The target is a MarR family transcriptional regulator from Martelella.

Target sequence: MSAAAVTLFDKPAVAAPRSALTAAQREALRHVHTYRRHRNTLTGGWYLGPKFFKRATIAALVREGLVRREKNTIAGKDYRLELTMAGIMALEKLEKPDAR

Starting antibody Fv, numbered sequentially along each chain: VH: QVQLQQSGTELMRPGASVKISCKAFGYTLTGYPMNWMKQRPGQGLDWIGYIIFEDGYTTNNRKFKGKATLTVDRSSSTAYMELSSLTSEDSAVYYCARGRLVLRHLDYWGQGTLVTVSA VL: DIVLTQSPTYLAVSLGQRATISCRASESLNEIQMIFMHWYQQKPGQPPKLLIYRASVLHSGIPARFSGSGSRTDFTLTINPVETDDVATYYCQQGKKYSITFGSGTKLEIK

The two are predicted to dock like this:
């Protein structure tokens, strides 16, 4: 585990995403991973599957290091969103526990 | 207790369509994609696709495009799969299973629905 | 699609001995400490049942004689000791991509 990865574990958005992220940010994080189809709009917002997320919501996830933009080489020149390692960890904490 | 209860055995003729159901119990549906699998006798498991209860959004295996249509009825917590233009190749047991979001494993499965297509 | 190759296809093991089942993925299933490999047991006439997720974590209610190991492309399910209740077909499954896939299965029998 790199020193950068250990630092990311300590960040509030990774350690306690329910309290550190807004509802819109948590939903967007889930949608990046859940839905195959992503579409960036001219205003910088994103459709992640059927739902639109504002530029500010996505920018916050990028700033927190949970999401990154990647070029989609198979489907052409559009960028796609992917969860980072930290994003996957944060999402795992947001996932409902297997309580039963 | 998480449970997935599927509809019963279907005996069908070629060219017909069949709709099978998977009713979910004991958990909040949000955040758990419902997956569908096909298993022919003595063979392995083929993933058909998943559907999101919240909005009905689907992602299907390309192999089953045009064959399988996934829908949900949120009010009854029931997922449906419709198989169209049945042939003998569609004779199989079909399973629904609850998907976990992050690692995409399938932690609870329905009991299966046998579909038999005979001339 | 990620192809999962299981071996052996058929496995006969004496009661009380160790059974070892392999699954090889056509590409890495790792994202550092997150491993997208899972194992299922399917007894005749029953649906599959989750045994192990994330390569090595036992699902709730699964006996400790089941264990999993491996990383990247090579994974192993171990049953030790084998009991009569373990007669079943075992499947590996990857969740790395949206299009999940299963191995072809390994049928375990008692000698």
């Amino acid at each position: 585990m790199s020193a950068a990865a250990v630092t990311l574990f300590d960040k509030p958005a990774v350690a306690a995403p329910r309290s550190a992220l807004t509802a819109a940010q948590r939903e967007a994080l889930r949608h990046v991973h859940t839905y195959r189809r992503h579409r960036n709009t001219l205003t910088g917002g994103w459709y992640l599957g059927p739902k639109f997320f504002k530029r500010a919501t996505i920018a916050a996830l990028v700033r927190e290091g949970l999401v990154r933009r990647e070029k989609n080489t198979i489907a052409g020149k559009d960028y796609r969103l992917e969860l980072t390692m930290a994003g996957i960890m944060a999402l795992e904490k947001l996932e409902k526990p297997d309580a039963r | 207790q998480v449970q997935l209860q599927q509809s019963g055995t279907e005996l069908m003729r070629p060219g017909a369509s069949v709709k099978i159901s998977c009713k979910a119990f004991g958990y909040t549906l949000t955040g758990y994609p419902m997956n569908w699998m096909k298993q022919r006798p003595g063979q392995g498991l083929d993933w058909i696709g998943y559907i999101i209860f919240e909005d009905g959004y689907t992602t299907n295996n390309r192999k089953f495009k045009g064959k399988a249509t996934l829908t949900v009825d949120r009010s009854s917590s029931t997922a449906y799969m419709e198989l169209s233009s049945l042939t003998s190749e569609d004779s199989a047991v079909y399973y629904c299973a609850r998907g976990r979001l992050v690692l995409r494993h399938l932690d609870y499965w329905g009991q299966g629905t046998l579909v038999t297509v005979s001339a | 699609d990620i192809v999962l190759t299981q071996s052996p296809t058929y496995l006969a093991v004496s009661l009380g001995q160790r059974a070892t089942i392999s699954c090889r993925a056509s590409e890495s299933l790792n994202e550092i400490q997150m491993i997208f490999m899972h194992w299922y047991q399917q007894k005749p006439g029953q649906p599959p049942k989750l045994l192990i997720y994330r390569a090595s974590v036992l699902h709730s209610g699964i006996p400790a004689r089941f264990s999993g190991s491996g990383s990247r492309t090579d994974f192993t399910l171990t049953i030790n000791p084998v009991e009569t209740d373990d007669v079943a077909t075992y499947y590996c499954q990857q969740g790395k991509k949206y299009s999940i896939t299963f191995g072809s299965g390994t049928k375990l029998e008692i000698k």

All structures and outcomes here are computed predictions, and no affinity was measured.

The first variant was VH I52→V, in CDR-H2, where the isoleucine packed on target T34 and Y35. It came out ahead in the prediction and became the running best. Valine kept only Y35, while VH Y57 gained a hydrogen bond to the target R37 backbone and VL Y98 gained one to target R36. The shorter side chain may have let its neighbors settle against this loop.

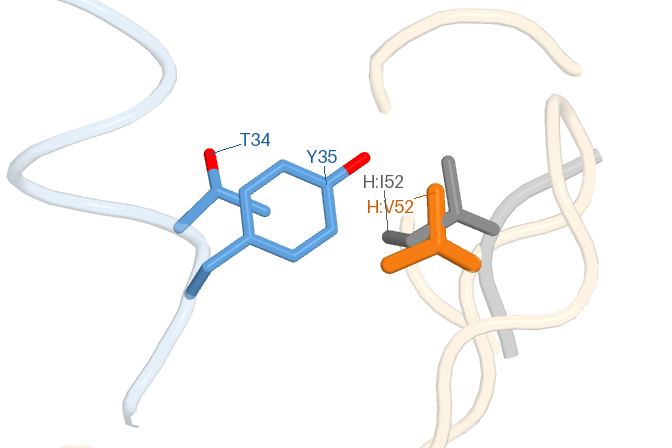
VH I52→V beside target T34 and Y35, with the old side chain gray, the new one orange and target residues blue. Here and below, any dashes link polar atoms that lie close in one sampled model; a bond that most other predictions lack is treated as absent in the text.

VH T28→Y replaced a CDR-H1 threonine that had no steady target contact in the running best. The swap was predicted to weaken binding and was dropped. Tyrosine only grazed target A99, and the contacts did not explain the loss.

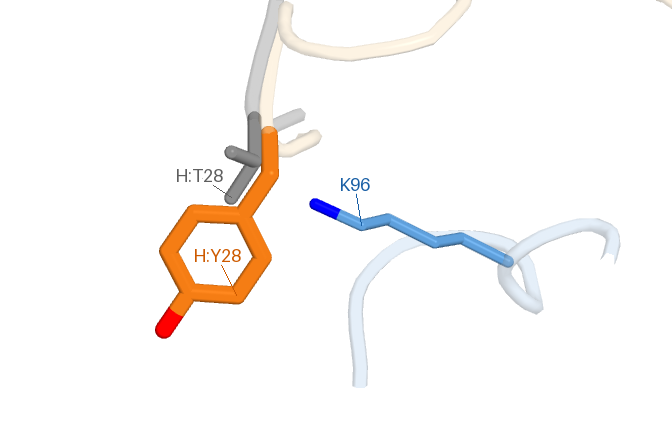
VH T28→Y near target K96.

In CDR-L2, VL S60→Y changed a serine that also lacked a lasting contact. The prediction stayed about level, so serine remained. Tyrosine packed on and hydrogen-bonded to the target's C-terminal R100, and VH contacts with target K96, P97 and A99 appeared. Chain ends are often mobile, which may be why these additions counted for little.

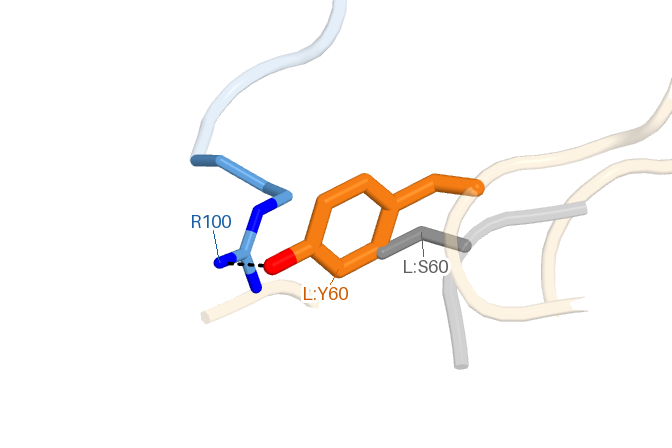
VL S60→Y with target R100.

VH T59→G removed a CDR-H2 side chain that lay against target R36. This variant was inferior by the score and was set aside. Glycine held no steady contact, and VH V102 lost its packing on target E95. Threonine probably supplied both a surface for the arginine and a firmer backbone.

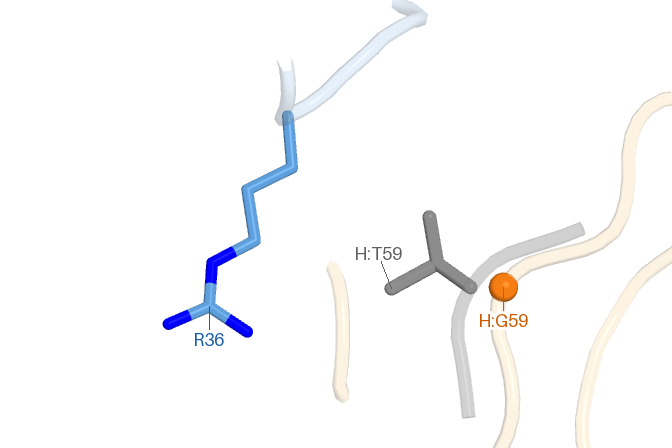
VH T59→G next to target R36.

VH Y57→W altered a CDR-H2 tyrosine that packed on target Y35, R37, G49 and P50 and hydrogen-bonded to the R37 backbone. The swap was predicted to stabilize the complex and joined the running best. Tryptophan kept the packing partners without the hydrogen bond, suggesting that a broad ring mattered more here than a hydroxyl. VL Y98 also exchanged its bond to target R36 for bonds to the target backbone at V32 and Y35.

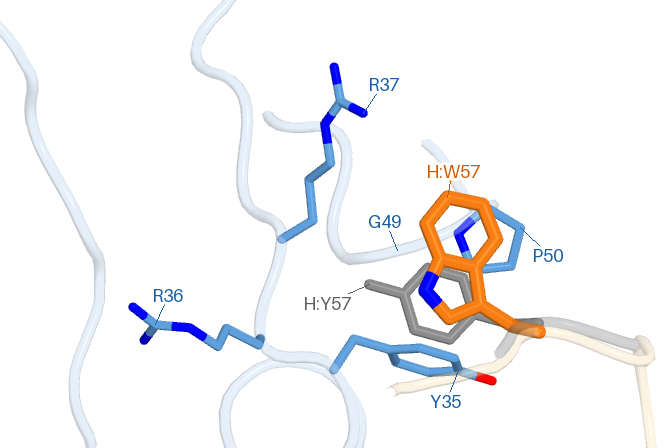
VH Y57→W among target Y35, R36, R37, G49 and P50.

In CDR-H3, VH L101 packed on target R30, T34 and L91, and its backbone hydrogen-bonded to target H33 and E95. VH L101→M produced a large predicted loss, and leucine stayed. Methionine retained only the R30 packing and the E95 bond. Although similarly hydrophobic, its flexible, unbranched chain probably filled the space between the target's helices less well.

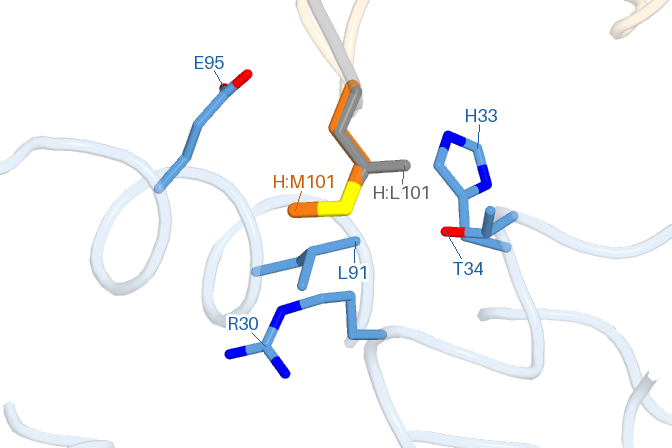
VH L101→M with target R30, H33, T34, L91 and E95.

VL Y98→H changed the CDR-L3 tyrosine that packed along target H33 to R36 and bonded to the V32 and Y35 backbone. It came out ahead in the prediction and was carried forward. Histidine still packed on Y35 and R36 but bonded to the H33 backbone instead. A smaller polar ring may have fitted more comfortably at the end of this target helix.

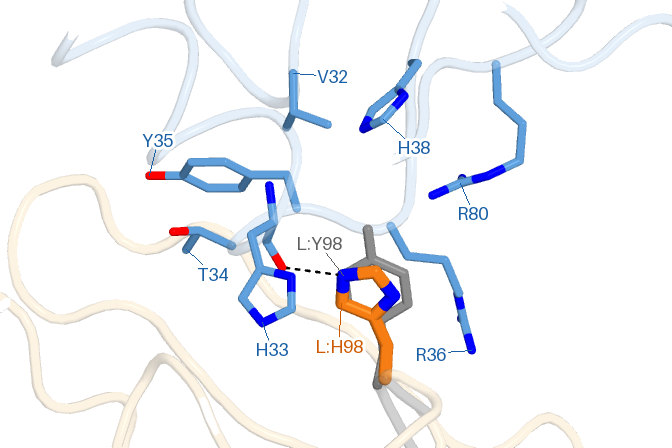
VL Y98→H with target V32 to R36, H38 and R80.

VL Q33→M replaced a CDR-L1 glutamine with no persistent target contact. Predicted binding was essentially unchanged, and the swap was not kept. Methionine just brushed target M89, probably burying too little surface to matter.

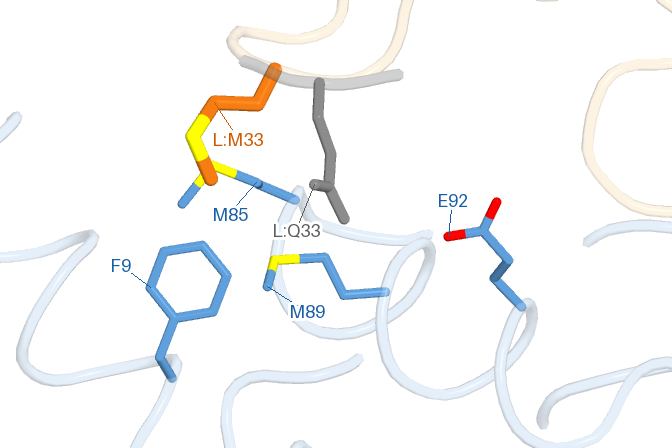
VL Q33→M near target F9, M85, M89 and E92.

VH Y27→Q changed a CDR-H1 tyrosine at the fringe of the interface, in faint contact with target A99. The variant scored about even with the running best, which stood. Glutamine touched A99 just as lightly. Elsewhere, VH E54 formed a salt bridge with target R30 but approached the like-charged target E27, and VH L101 lost target T34, so gains and losses may have canceled.

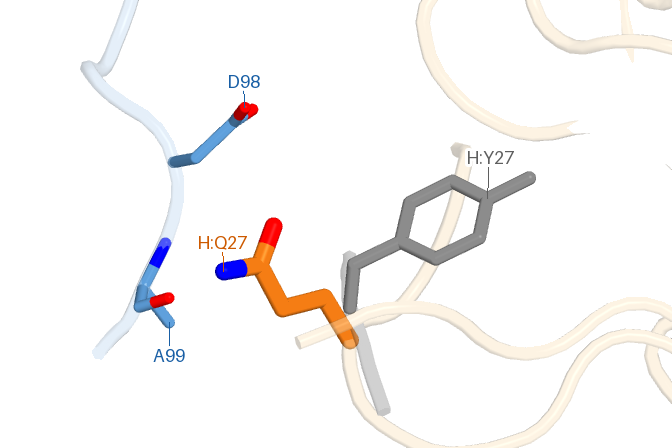
VH Y27→Q near target D98 and A99, with the old binder laid onto the new pose.

VH D55→E lengthened a CDR-H2 aspartate that hydrogen-bonded to target Y35 and packed on Y35 and P50. It fell far behind in the prediction and was discarded. Glutamate bonded to target H31 and Y35, but its charge lay close to target E27. VH W57 also lost target R37, while VH T59 and N60 lost target R36. The extra methylene probably introduced repulsion and disturbed the grip on this loop.

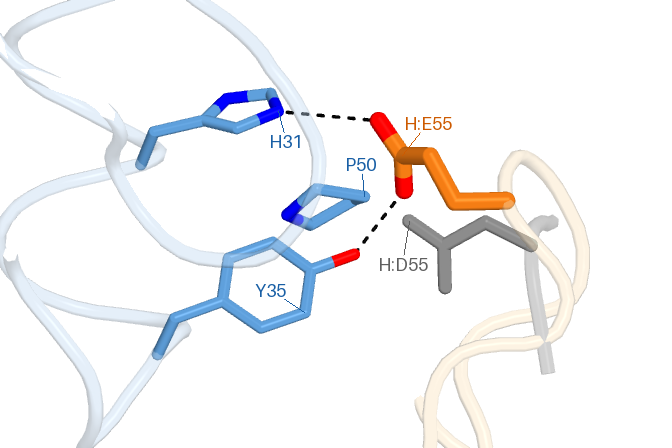
VH D55→E with target H31, Y35 and P50.

VH Y27→F took the hydroxyl off the tyrosine that skimmed target A99. The score hardly moved, and tyrosine was retained. Phenylalanine made no steady contact, and the shifts elsewhere resembled those seen with glutamine. Together, these swaps suggested that neither ring nor hydroxyl mattered much here.

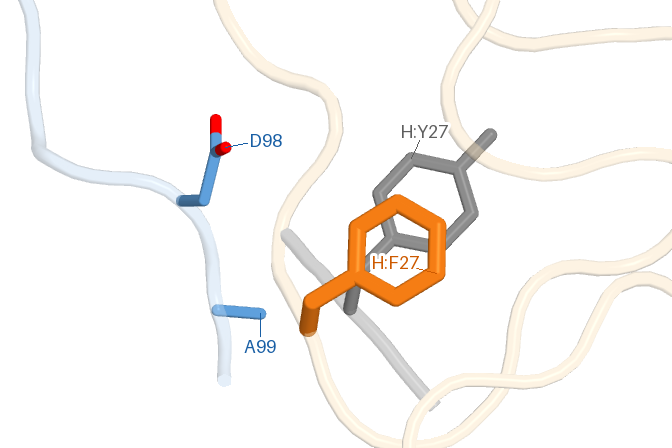
VH Y27→F near target D98 and A99.

VH Y32→S shrank a CDR-H1 residue that lightly touched the target's tail from K96 to A99. The swap was predicted to destabilize the complex and was rejected. Serine made no lasting contact, and the salt bridge from VH R98 to target D98 disappeared. Despite its faint contacts, tyrosine may have helped position the tail.

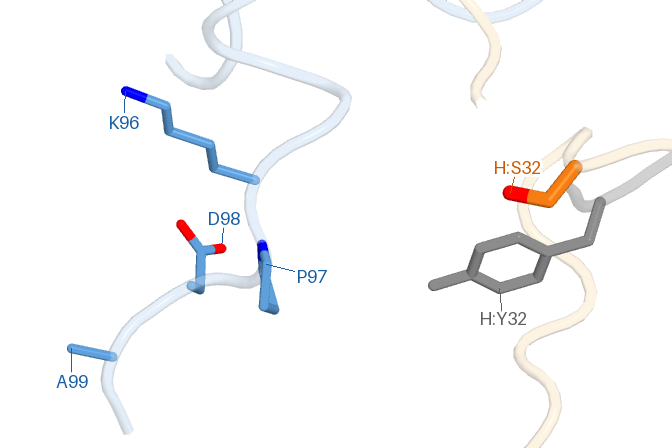
VH Y32→S beside target K96, P97, D98 and A99.

Nearby, VH T30→Q replaced a threonine that only grazed target K96. There was no clear predicted gain or loss, so threonine stayed. Glutamine found no steady partner, and although VH L101 picked up packing on target L91, position 30 itself appeared peripheral.

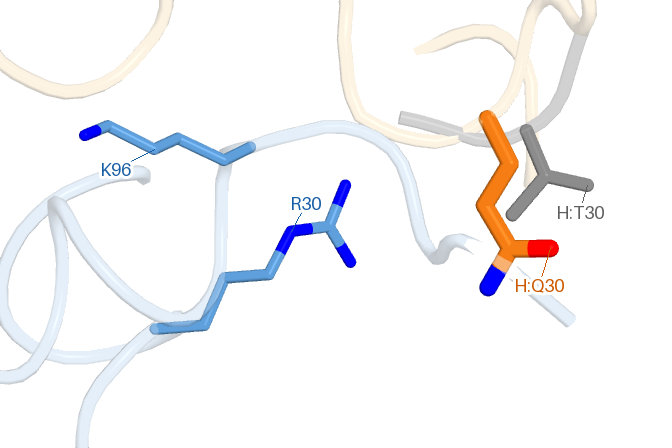
VH T30→Q near target R30 and K96.

VL I32→T changed a CDR-L1 isoleucine that rested on target M85. This variant was superior by the score and became the running best. Threonine kept that contact, VL Q33 joined it on M85, and VL E31 gained a salt bridge with target R68 and packing on target T84. A smaller, more polar branched residue may have allowed the loop to sit closer.

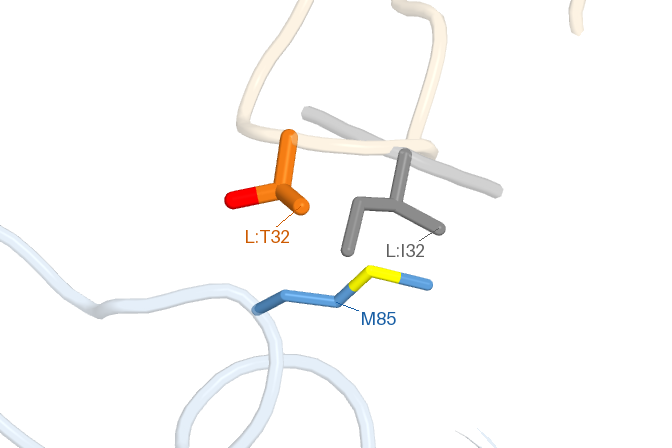
VL I32→T against target M85, with the old binder laid onto the new pose.

At the base of CDR-H3, VH R98→W replaced the arginine that formed a salt bridge with target D98. The result was a predicted loss, and arginine was kept. Tryptophan had no steady target contact, and VL E31 lost target R68 and T84. Removing the acid's charged partner was the likeliest cause, though the distant changes may have contributed.

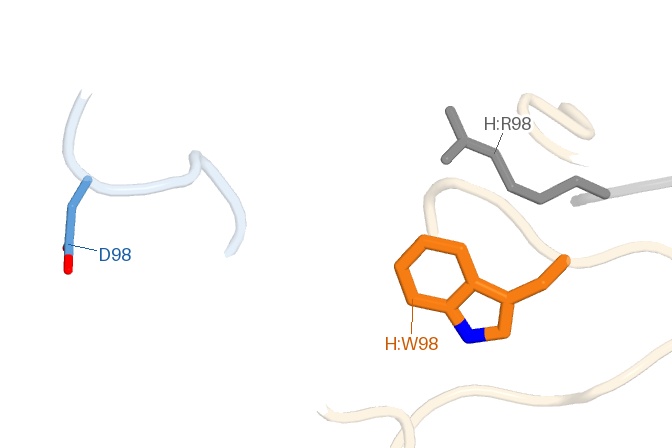
VH R98→W with target D98.

VH Y32→W enlarged the CDR-H1 tyrosine, which in the running best now hydrogen-bonded to target D98. The swap was predicted to weaken binding greatly and was not adopted. Tryptophan packed on target K96 and P97 but lacked the D98 bond. Since serine had also lost ground, the site seemed to need tyrosine's particular combination of reach, ring and hydroxyl.

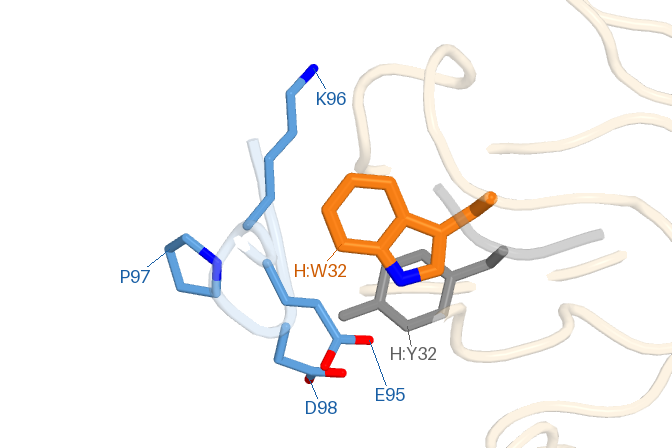
VH Y32→W with target E95, K96, P97 and D98.

The best design overall combined VH I52→V, VH Y57→W, VL Y98→H and VL I32→T. It came out far ahead of the start in the prediction, with a confidently modelled interface.

Final sequence: VH: QVQLQQSGTELMRPGASVKISCKAFGYTLTGYPMNWMKQRPGQGLDWIGYIVFEDGWTTNNRKFKGKATLTVDRSSSTAYMELSSLTSEDSAVYYCARGRLVLRHLDYWGQGTLVTVSA VL: DIVLTQSPTYLAVSLGQRATISCRASESLNETQMIFMHWYQQKPGQPPKLLIYRASVLHSGIPARFSGSGSRTDFTLTINPVETDDVATYYCQQGKKHSITFGSGTKLEIK

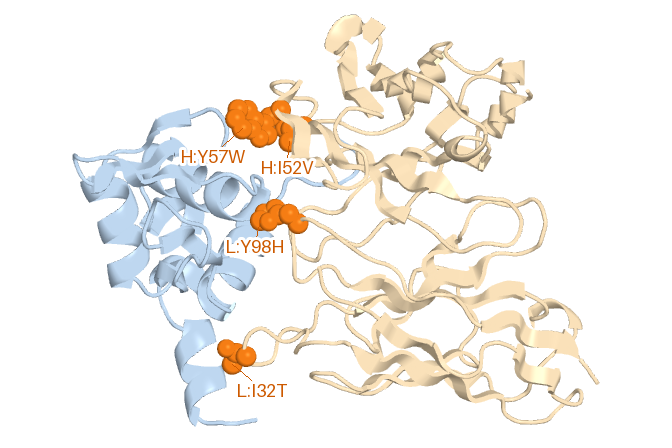
The final complex, with the target pale blue, the binder pale orange and side chains that differ from the start as orange spheres.

The predictions favored a close fit around target H33 to R37. On the CDR-H2 side, this meant a compact valine at VH 52, a short acid at VH 55, a broad aromatic at VH 57 reaching target G49 and P50, and threonine at VH 59 against target R36. A small polar ring at VL 98 and a branched leucine at VH 101 suited the same stretch. VH Y50, V102 and R104 added hydrogen bonds to target T34 or H33, but were never varied.

On the flanks, the models favored VH R98 and Y32 facing target D98, and threonine at VL 32 against target M85. Salt bridges from VH R100 to target E95 and from VL E31 to target R68 were present, though not tested directly.

The predictions argued against extending an acid toward target E27, trading VH L101 for methionine, stripping the side chain from VH 59, placing tyrosine at VH 28, or replacing either partner of target D98. Swaps at VH 27, VH 30, VL 33 and VL 60 offered no clear predicted benefit. Every predicted gain came from resizing a side chain that already packed on the target.